Mutating a minibinder against a DUF3759 domain-containing protein

The binder covers two helices of its target, a DUF3759 domain-containing protein from Trebonia kvetii, and the loop between them. This surface mixes leucine, methionine and aromatic side chains with histidines and charged residues.

Target sequence: MLASPWCPHTGATRFLLLSRYGARAQWIKFGPMGLFSHHHARDAYDQVYGGGRPPHEVTHELLAGAAAFEAMRMYEHHRERQGIPEHHELAKELLAGFAAAEIEKHFENNRYGHLNHRDARRLAEQQAEYLWQERHGR

Starting binder: MLEEIRRELIEELEEALREAEESEEGGELDAASLEMLLSFAKADDLSKPIFRWLYEKSREKIEKVRRRR

Modelled complex:
Amino acid sequence: MLASPWCPHTGATRFLLLSRYGARAQWIKFGPMGLFSHHHARDAYDQVYGGGRPPHEVTHELLAGAAAFEAMRMYEHHRERQGIPEHHELAKELLAGFAAAEIEKHFENNRYGHLNHRDARRLAEQQAEYLWQERHGR
Amino acid sequence: MLEEIRRELIEELEEALREAEESEEGGELDAASLEMLLSFAKADDLSKPIFRWLYEKSREKIEKVRRRR
């Protein structure tokens, strides 16, 4: 039996989420290996940076998603202001580094002692690269 | 103090960029990389951890460019 061409990688749940929320919902999806799509990373950002979740309830995924979203925001803000052409390989490297640096900032405040620093950093780097690829289709 | 370090980094990045643009081979990719790093080094609203990462990465790229010459 051939796999359905309609749901080759994310399954029917992704389509149902998109159809229920219209065009804006098209950003809501669960990426591979627990990585957040743009909308979910923004929600993670709001929870972590906006104070919507107590620090002891923050997971590696939530913290990584929030840090990666902030890295993307800073990158896009400065790129647009400077008018600099994009260099895909360097841009992904910069975003991953910015996300890792945001993780280090969070751990310097000693708020996330229940989390593994290295795991959070690694996941944030992966999360930032995923958001880049999702936005640019490459 | 951080501003002084940023200013010095900008000067070094600009010098390395000129060196990369003058290179006959491989300089175009180095120049693009240095140009992006320079644009972020000029930002005055980067957090301390982000700037620290940027500084270290910029130093690595500058060293690579100078070794190729």

All structures and outcomes here come from computational prediction, and none has been tested by experiment. The binder has 69 residues, so any higher residue number belongs to the target. Mutations are always in the binder, and each design is made from and compared with the template, the best design so far.

At the start, the binder's second helix sets Met36 and Phe40 against the target's Tyr75 and Leu94, and the loop that follows meets His78. Its third helix lies along the target from Glu93 to Glu108.

The first mutation is W53V, in the third helix, where tryptophan rests against Leu94, Gly97 and Phe98. Computed binding goes up sharply, and this becomes the template. Valine keeps Gly97 and Phe98, while the binder's Leu37 gains Leu90 and Leu94. Glycine lets a neighboring helix come close, so a small side chain opposite it probably allows tighter seating.

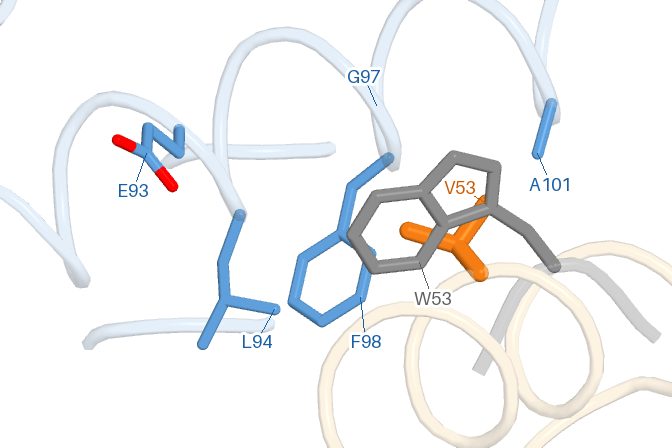
W53V near the target's Leu94, Gly97 and Phe98, with the old side chain gray, the new one orange and target residues blue. Each close-up shows one of several predicted models, with close polar atoms joined by dashes; some don't hold up in repeat predictions, and the text doesn't count them.

Next come I50H and K57I, in the same helix. Ile50 touches Met74 and Phe98, and Lys57 lies against Leu94 and forms a salt bridge with Glu93. The modelled interface improves, and both mutations are kept. His50 retains the nonpolar contacts, adds Ala101 and hydrogen-bonds to Glu102, which suits a spot where greasy and acidic residues meet. Ile57 touches the same neighbors without the salt bridge. Either mutation could be responsible.

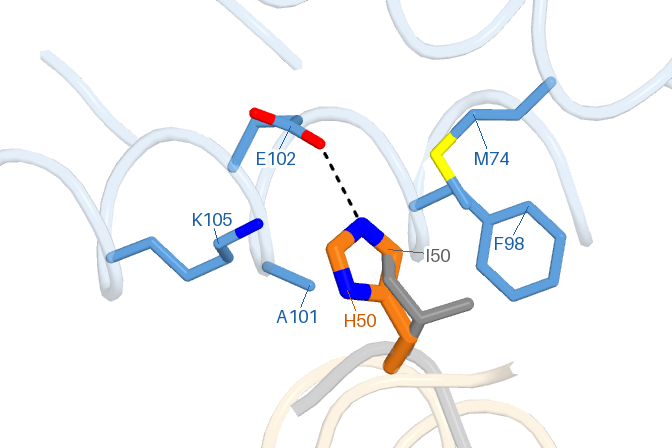
I50H with the target's Met74, Phe98, Ala101 and Glu102.

M36T, P49M and E56D are made together. Met36 spans Tyr75, Ile84, His87, Leu90 and Leu94, Pro49 meets Ala101 and Glu104, and Glu56 has no lasting contact. Computed binding holds level, so the template stays. Thr36 reaches only Ile84 and Leu90, Met49 lies against Ala101 and Lys105, and Asp56 remains free. New contacts between the binder's loop and His78 may offset the losses.

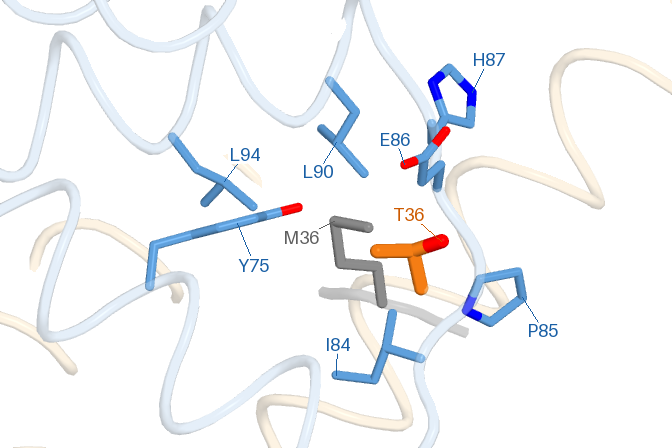
M36T among the target's Tyr75, Ile84, His87 and Leu90.

Another design combines A43S, L46T and V53I. In the binder's loop, Ala43 grazes His78 and Leu46 touches Phe98, while Val53 faces Gly97 and Phe98. The result is expected to be a weaker binder and is dropped. Ser43 and Ile53 keep the same partners, but Thr46 loses the target. That loss or the extra bulk at 53 could explain the decline.

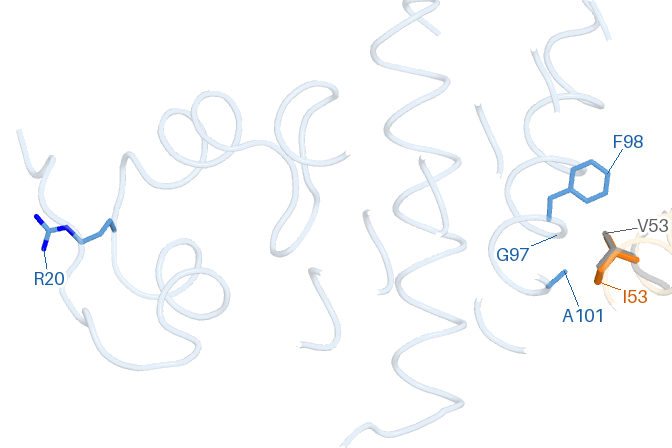
V53I opposite the target's Gly97, Phe98 and Ala101.

S33R changes a second-helix serine that hydrogen-bonds to His87. Computed binding is essentially unchanged, and the mutation is left out. Arginine preserves the bond and extends to Leu90, but the added reach brings no evident benefit in this template.

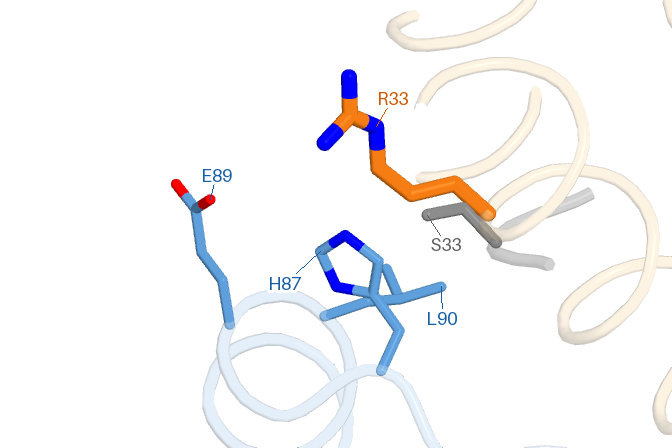
S33R beside the target's His87 and Leu90.

L29E, A32R and E56R put charged residues at the edge of the site. Leu29 and Ala32 only brush His87, and Glu56 is clear of the target. Computed binding goes up, and all three pass into the template. Glu29 has no regular partner, Arg32 skims His87, and Arg56 skims Glu93. Replacing a negative charge near that glutamate may help, but such faint contacts do not explain the gain.

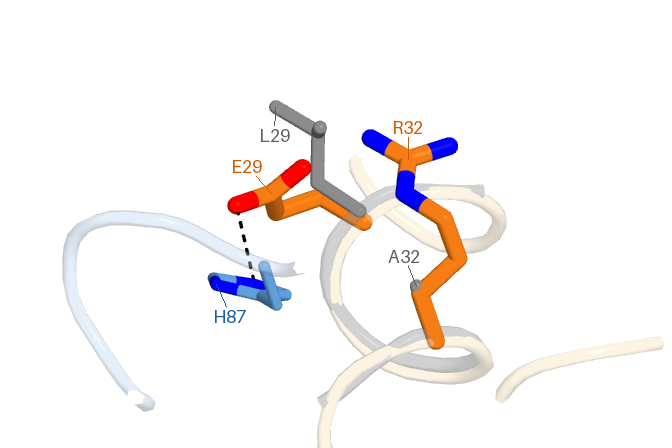
A32R and L29E near the target's His87.

R6K, S33F and H50Q touch all three helices. Arg6 is away from the interface, Ser33 now just grazes His87 and Leu90, and His50 holds its bond to Glu102 alongside Met74, Phe98 and Ala101. The modelled interface deteriorates badly, and the design is discarded. Lys6 stays remote, and Gln50 loses Ala101 and Glu102. Phe33 settles on Leu90 as the binder's Met36 and Leu37 leave it. Both the missing bond and this displacement are plausible causes.

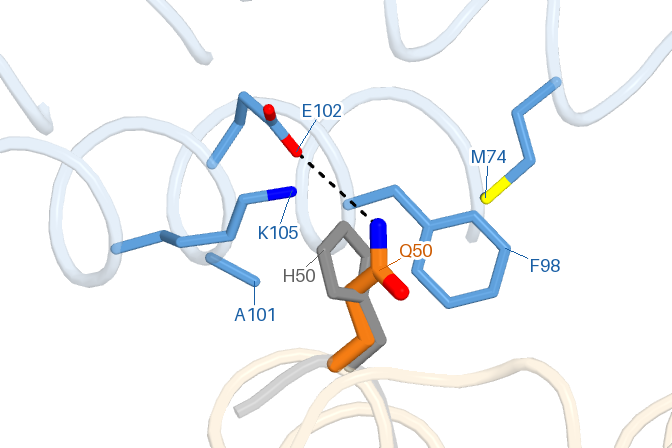
H50Q with the target's Met74, Phe98 and Glu102.

P49A replaces the proline near the start of the third helix, which rests on Ala101 and Glu104. Computed binding goes down, so proline stays. Alanine touches Lys105 instead, and the binder's His50 loses its packing with Ala101 and Glu102. Alanine may be too small to seat this end of the helix, which would fit the earlier tolerance of a design carrying methionine here.

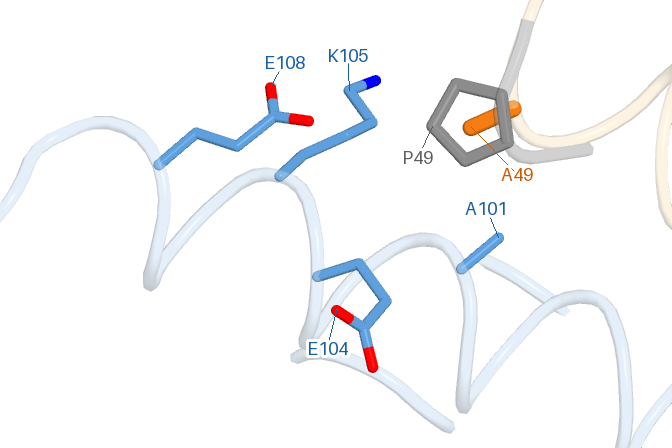
P49A near the target's Ala101, Glu104 and Lys105.

S39K and V53F both enlarge a side chain. Ser39, in the second helix, hydrogen-bonds to His78 and touches Ile84, while Val53 sits over Gly97 and Phe98. A weaker binder is predicted, and neither is retained. Lys39 bonds to the backbone of Gln82 in place of His78, and Phe53 adds Leu94. Phenylalanine recreates the contacts of the original tryptophan and perhaps its crowding, although the lysine may contribute.

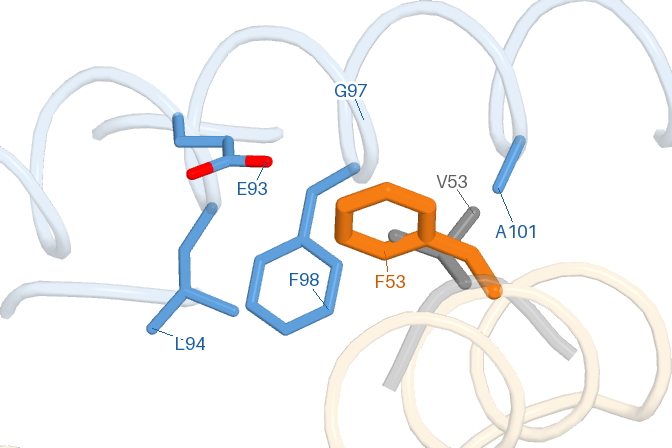
V53F facing the target's Leu94, Gly97 and Phe98.

P49K and H50T alter adjacent residues, the proline against Ala101 and Glu104 and the histidine bonded to Glu102. The modelled interface deteriorates, leaving the template in place. Lys49 forms a salt bridge with Glu108, while Thr50 keeps only Met74 and Phe98. As with glutamine at 50, the Glu102 bond disappears, and an exposed salt bridge may be poor compensation.

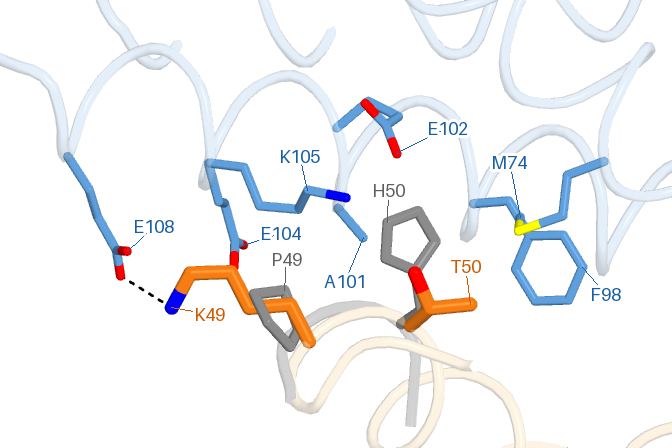
H50T and P49K with the target's Phe98, Glu102 and Glu108.

E29Y and M36D lie in the second helix. Glu29 has no regular contact, whereas Met36 touches Tyr75, Ile84, Leu90 and Leu94. Computed binding stays about where it was, and the pair is not adopted. Tyr29 remains free. Asp36 gives up the leucines but hydrogen-bonds to Tyr75 and His88 and forms a salt bridge with Arg79. Polar bonds appear able to stand in for nonpolar packing here.

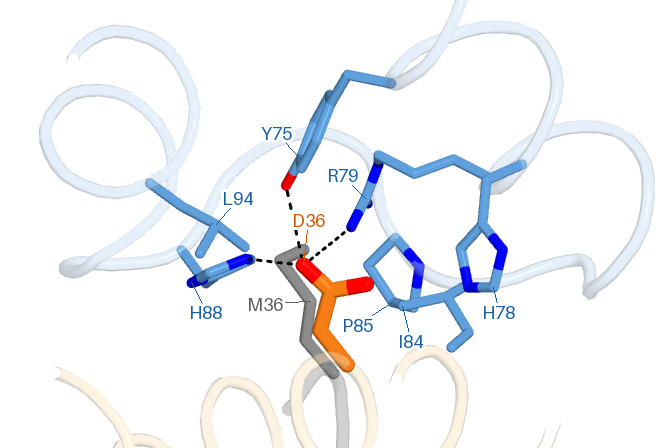
M36D among the target's Tyr75, Arg79 and His88.

L37K and F40Y act at the middle of the site, where Leu37 meets Leu90 and Leu94, and Phe40 meets Tyr75, His78, Leu94 and Phe98. Computed binding drops steeply, and both are rejected. Lys37 no longer holds the target, and Tyr40 loses Tyr75. A charge and a hydroxyl are probably ill suited to this largely nonpolar patch, though their effects cannot be separated.

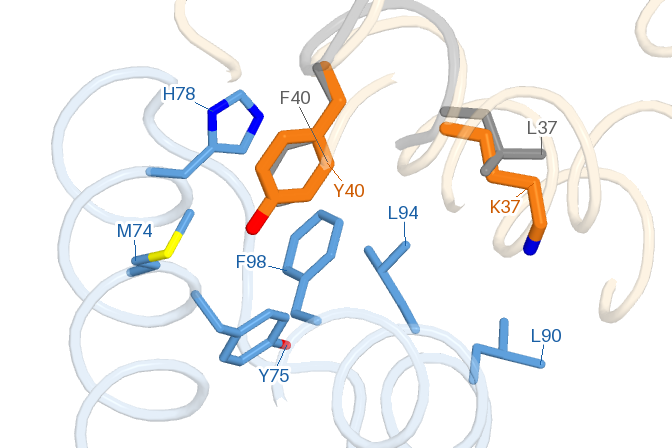
F40Y and L37K with the target's Tyr75, Leu90, Leu94 and Phe98.

L37I and S47N change the leucine against Leu90 and Leu94 and a loop serine that brushes Lys105. This is expected to be a much weaker binder, and the template stands. Ile37 loses Leu94, while Asn47 only grazes Glu102 and Lys105. Isoleucine is as greasy as leucine but branches nearer the backbone, so shape may matter at 37. An effect of the asparagine cannot be excluded.

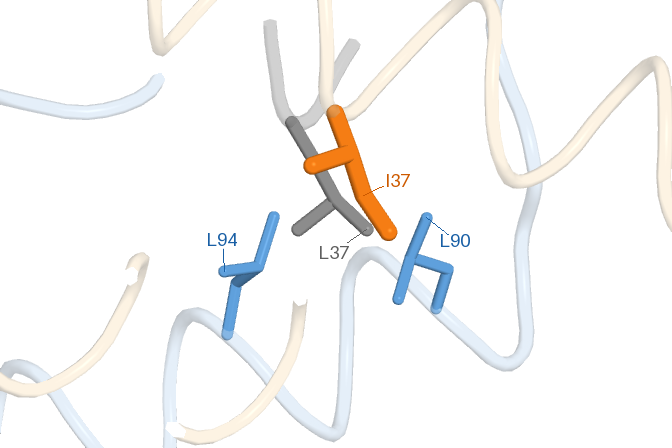
L37I beside the target's Leu90 and Leu94.

V53Y is made alone, at the valine over Gly97 and Phe98. Computed binding goes down, and valine remains. Tyrosine leaves Phe98 for Ala100 and Ala101, still touching Gly97, and hydrogen-bonds to Glu104. The ring seems to swing aside for lack of room, consistent with the other larger residues tried here.

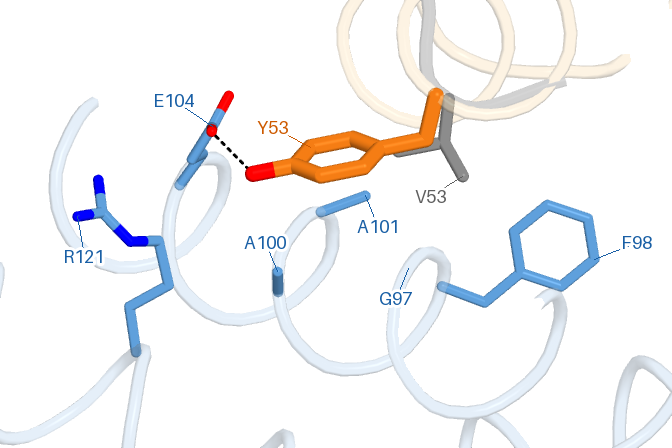
V53Y near the target's Gly97, Ala100, Ala101 and Glu104.

S33R returns, now with S39G. Ser33 lightly touches His87 and Leu90, and Ser39 bonds to His78 and rests on Ile84. The modelled interface improves, making this the new template. Arg33 lies firmly against His87 and Leu90, while Gly39 just skims Gln82 and Ile84. The binder's Met36 gains Glu86 and Ala91, and its Phe40 gains Ile84. Since S33R alone was neutral, glycine may be letting the target's loop approach, but that earlier comparison used a different template.

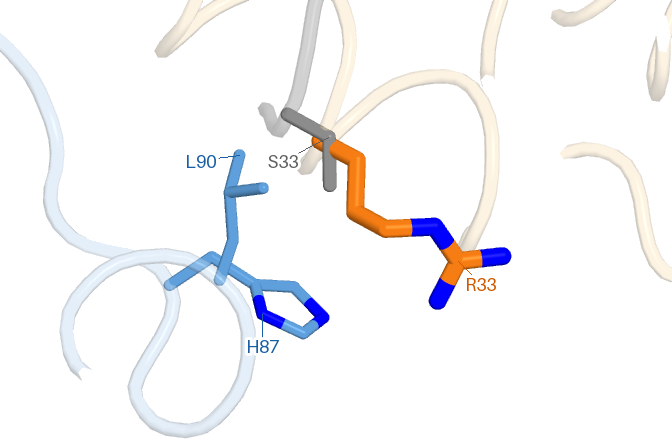
S33R against the target's His87 and Leu90.

Y55R replaces a third-helix tyrosine that makes no lasting contact. Computed binding hardly moves, and tyrosine is retained. Arginine also stays clear of the target, which probably accounts for the indifference.

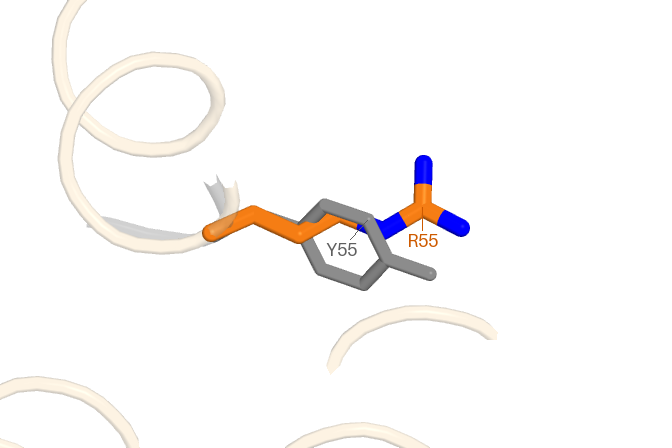
Y55R, with no target residue close enough to be drawn.

F40I and L46N change two residues that touch His78, with Phe40 also reaching Tyr75, Ile84 and Leu94. The prediction is for a weaker binder, so neither is carried forward. Ile40 keeps only Ile84, and Asn46 loses contact. The binder's Arg32 and Arg33 gain hydrogen bonds to the target's loop, apparently too little to replace the packing around His78.

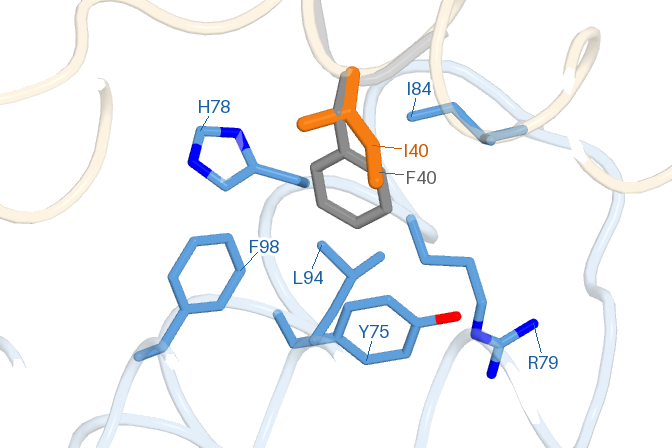
F40I among the target's Tyr75, His78, Ile84 and Leu94.

M36K and I57L are tried together. Met36 spreads across Tyr75, Ile84, Glu86, His87, Leu90 and Ala91, and Ile57 meets Glu93 and Leu94. Computed binding falls a long way, and the design is set aside. Lys36 leaves Tyr75 and Ala91 for Pro85, Leu57 adds Leu90, and the binder's Leu37 loses Leu94. A positive charge may be unwelcome where aspartate paired with Arg79, though Leu57 could also be disturbing the nonpolar patch.

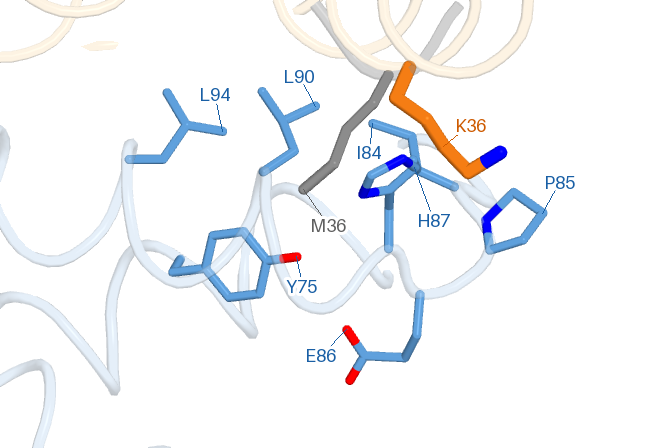
M36K with the target's Tyr75, Ile84, Pro85 and His87.

The best design overall carries L29E, A32R, S33R, S39G, I50H, W53V, E56R and K57I. It is expected to be a much stronger binder than the start, and its interface is modelled with confidence.

Final binder: MLEEIRRELIEELEEALREAEESEEGGEEDARRLEMLLGFAKADDLSKPHFRVLYRISREKIEKVRRRR

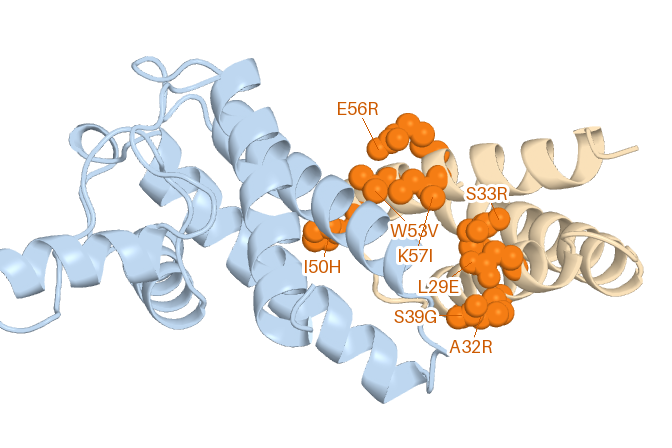
The final complex, with the target pale blue, the binder pale orange and side chains that differ from the start as orange spheres.

The predictions favor a closely fitted nonpolar center. The binder's Leu37 covers the target's Leu90 and Leu94, Phe40 spans Tyr75, His78, Ile84 and Leu94, and Ile57 adjoins Leu94. Position 53 is best small and nonpolar, with valine opposite Gly97 and Phe98. At 50, histidine is favored, combining packing against Met74 and Phe98 with a hydrogen bond to Glu102. Around these, the predictions support Pro49, Leu46 beside His78, and Gly39 together with Arg33 near the target's loop. Position 36 is more flexible, with methionine retained but threonine and aspartate tolerated in combinations.

The predictions argue against aromatic bulk at 53 and alanine at 49. On the less direct evidence of combined mutations, they also disfavor replacing Leu37, Phe40 or His50, small polar residues at 46, and lysine at 36. Extra hydrogen bonds or salt bridges at the rim do not raise computed binding in designs that give up packing at the center.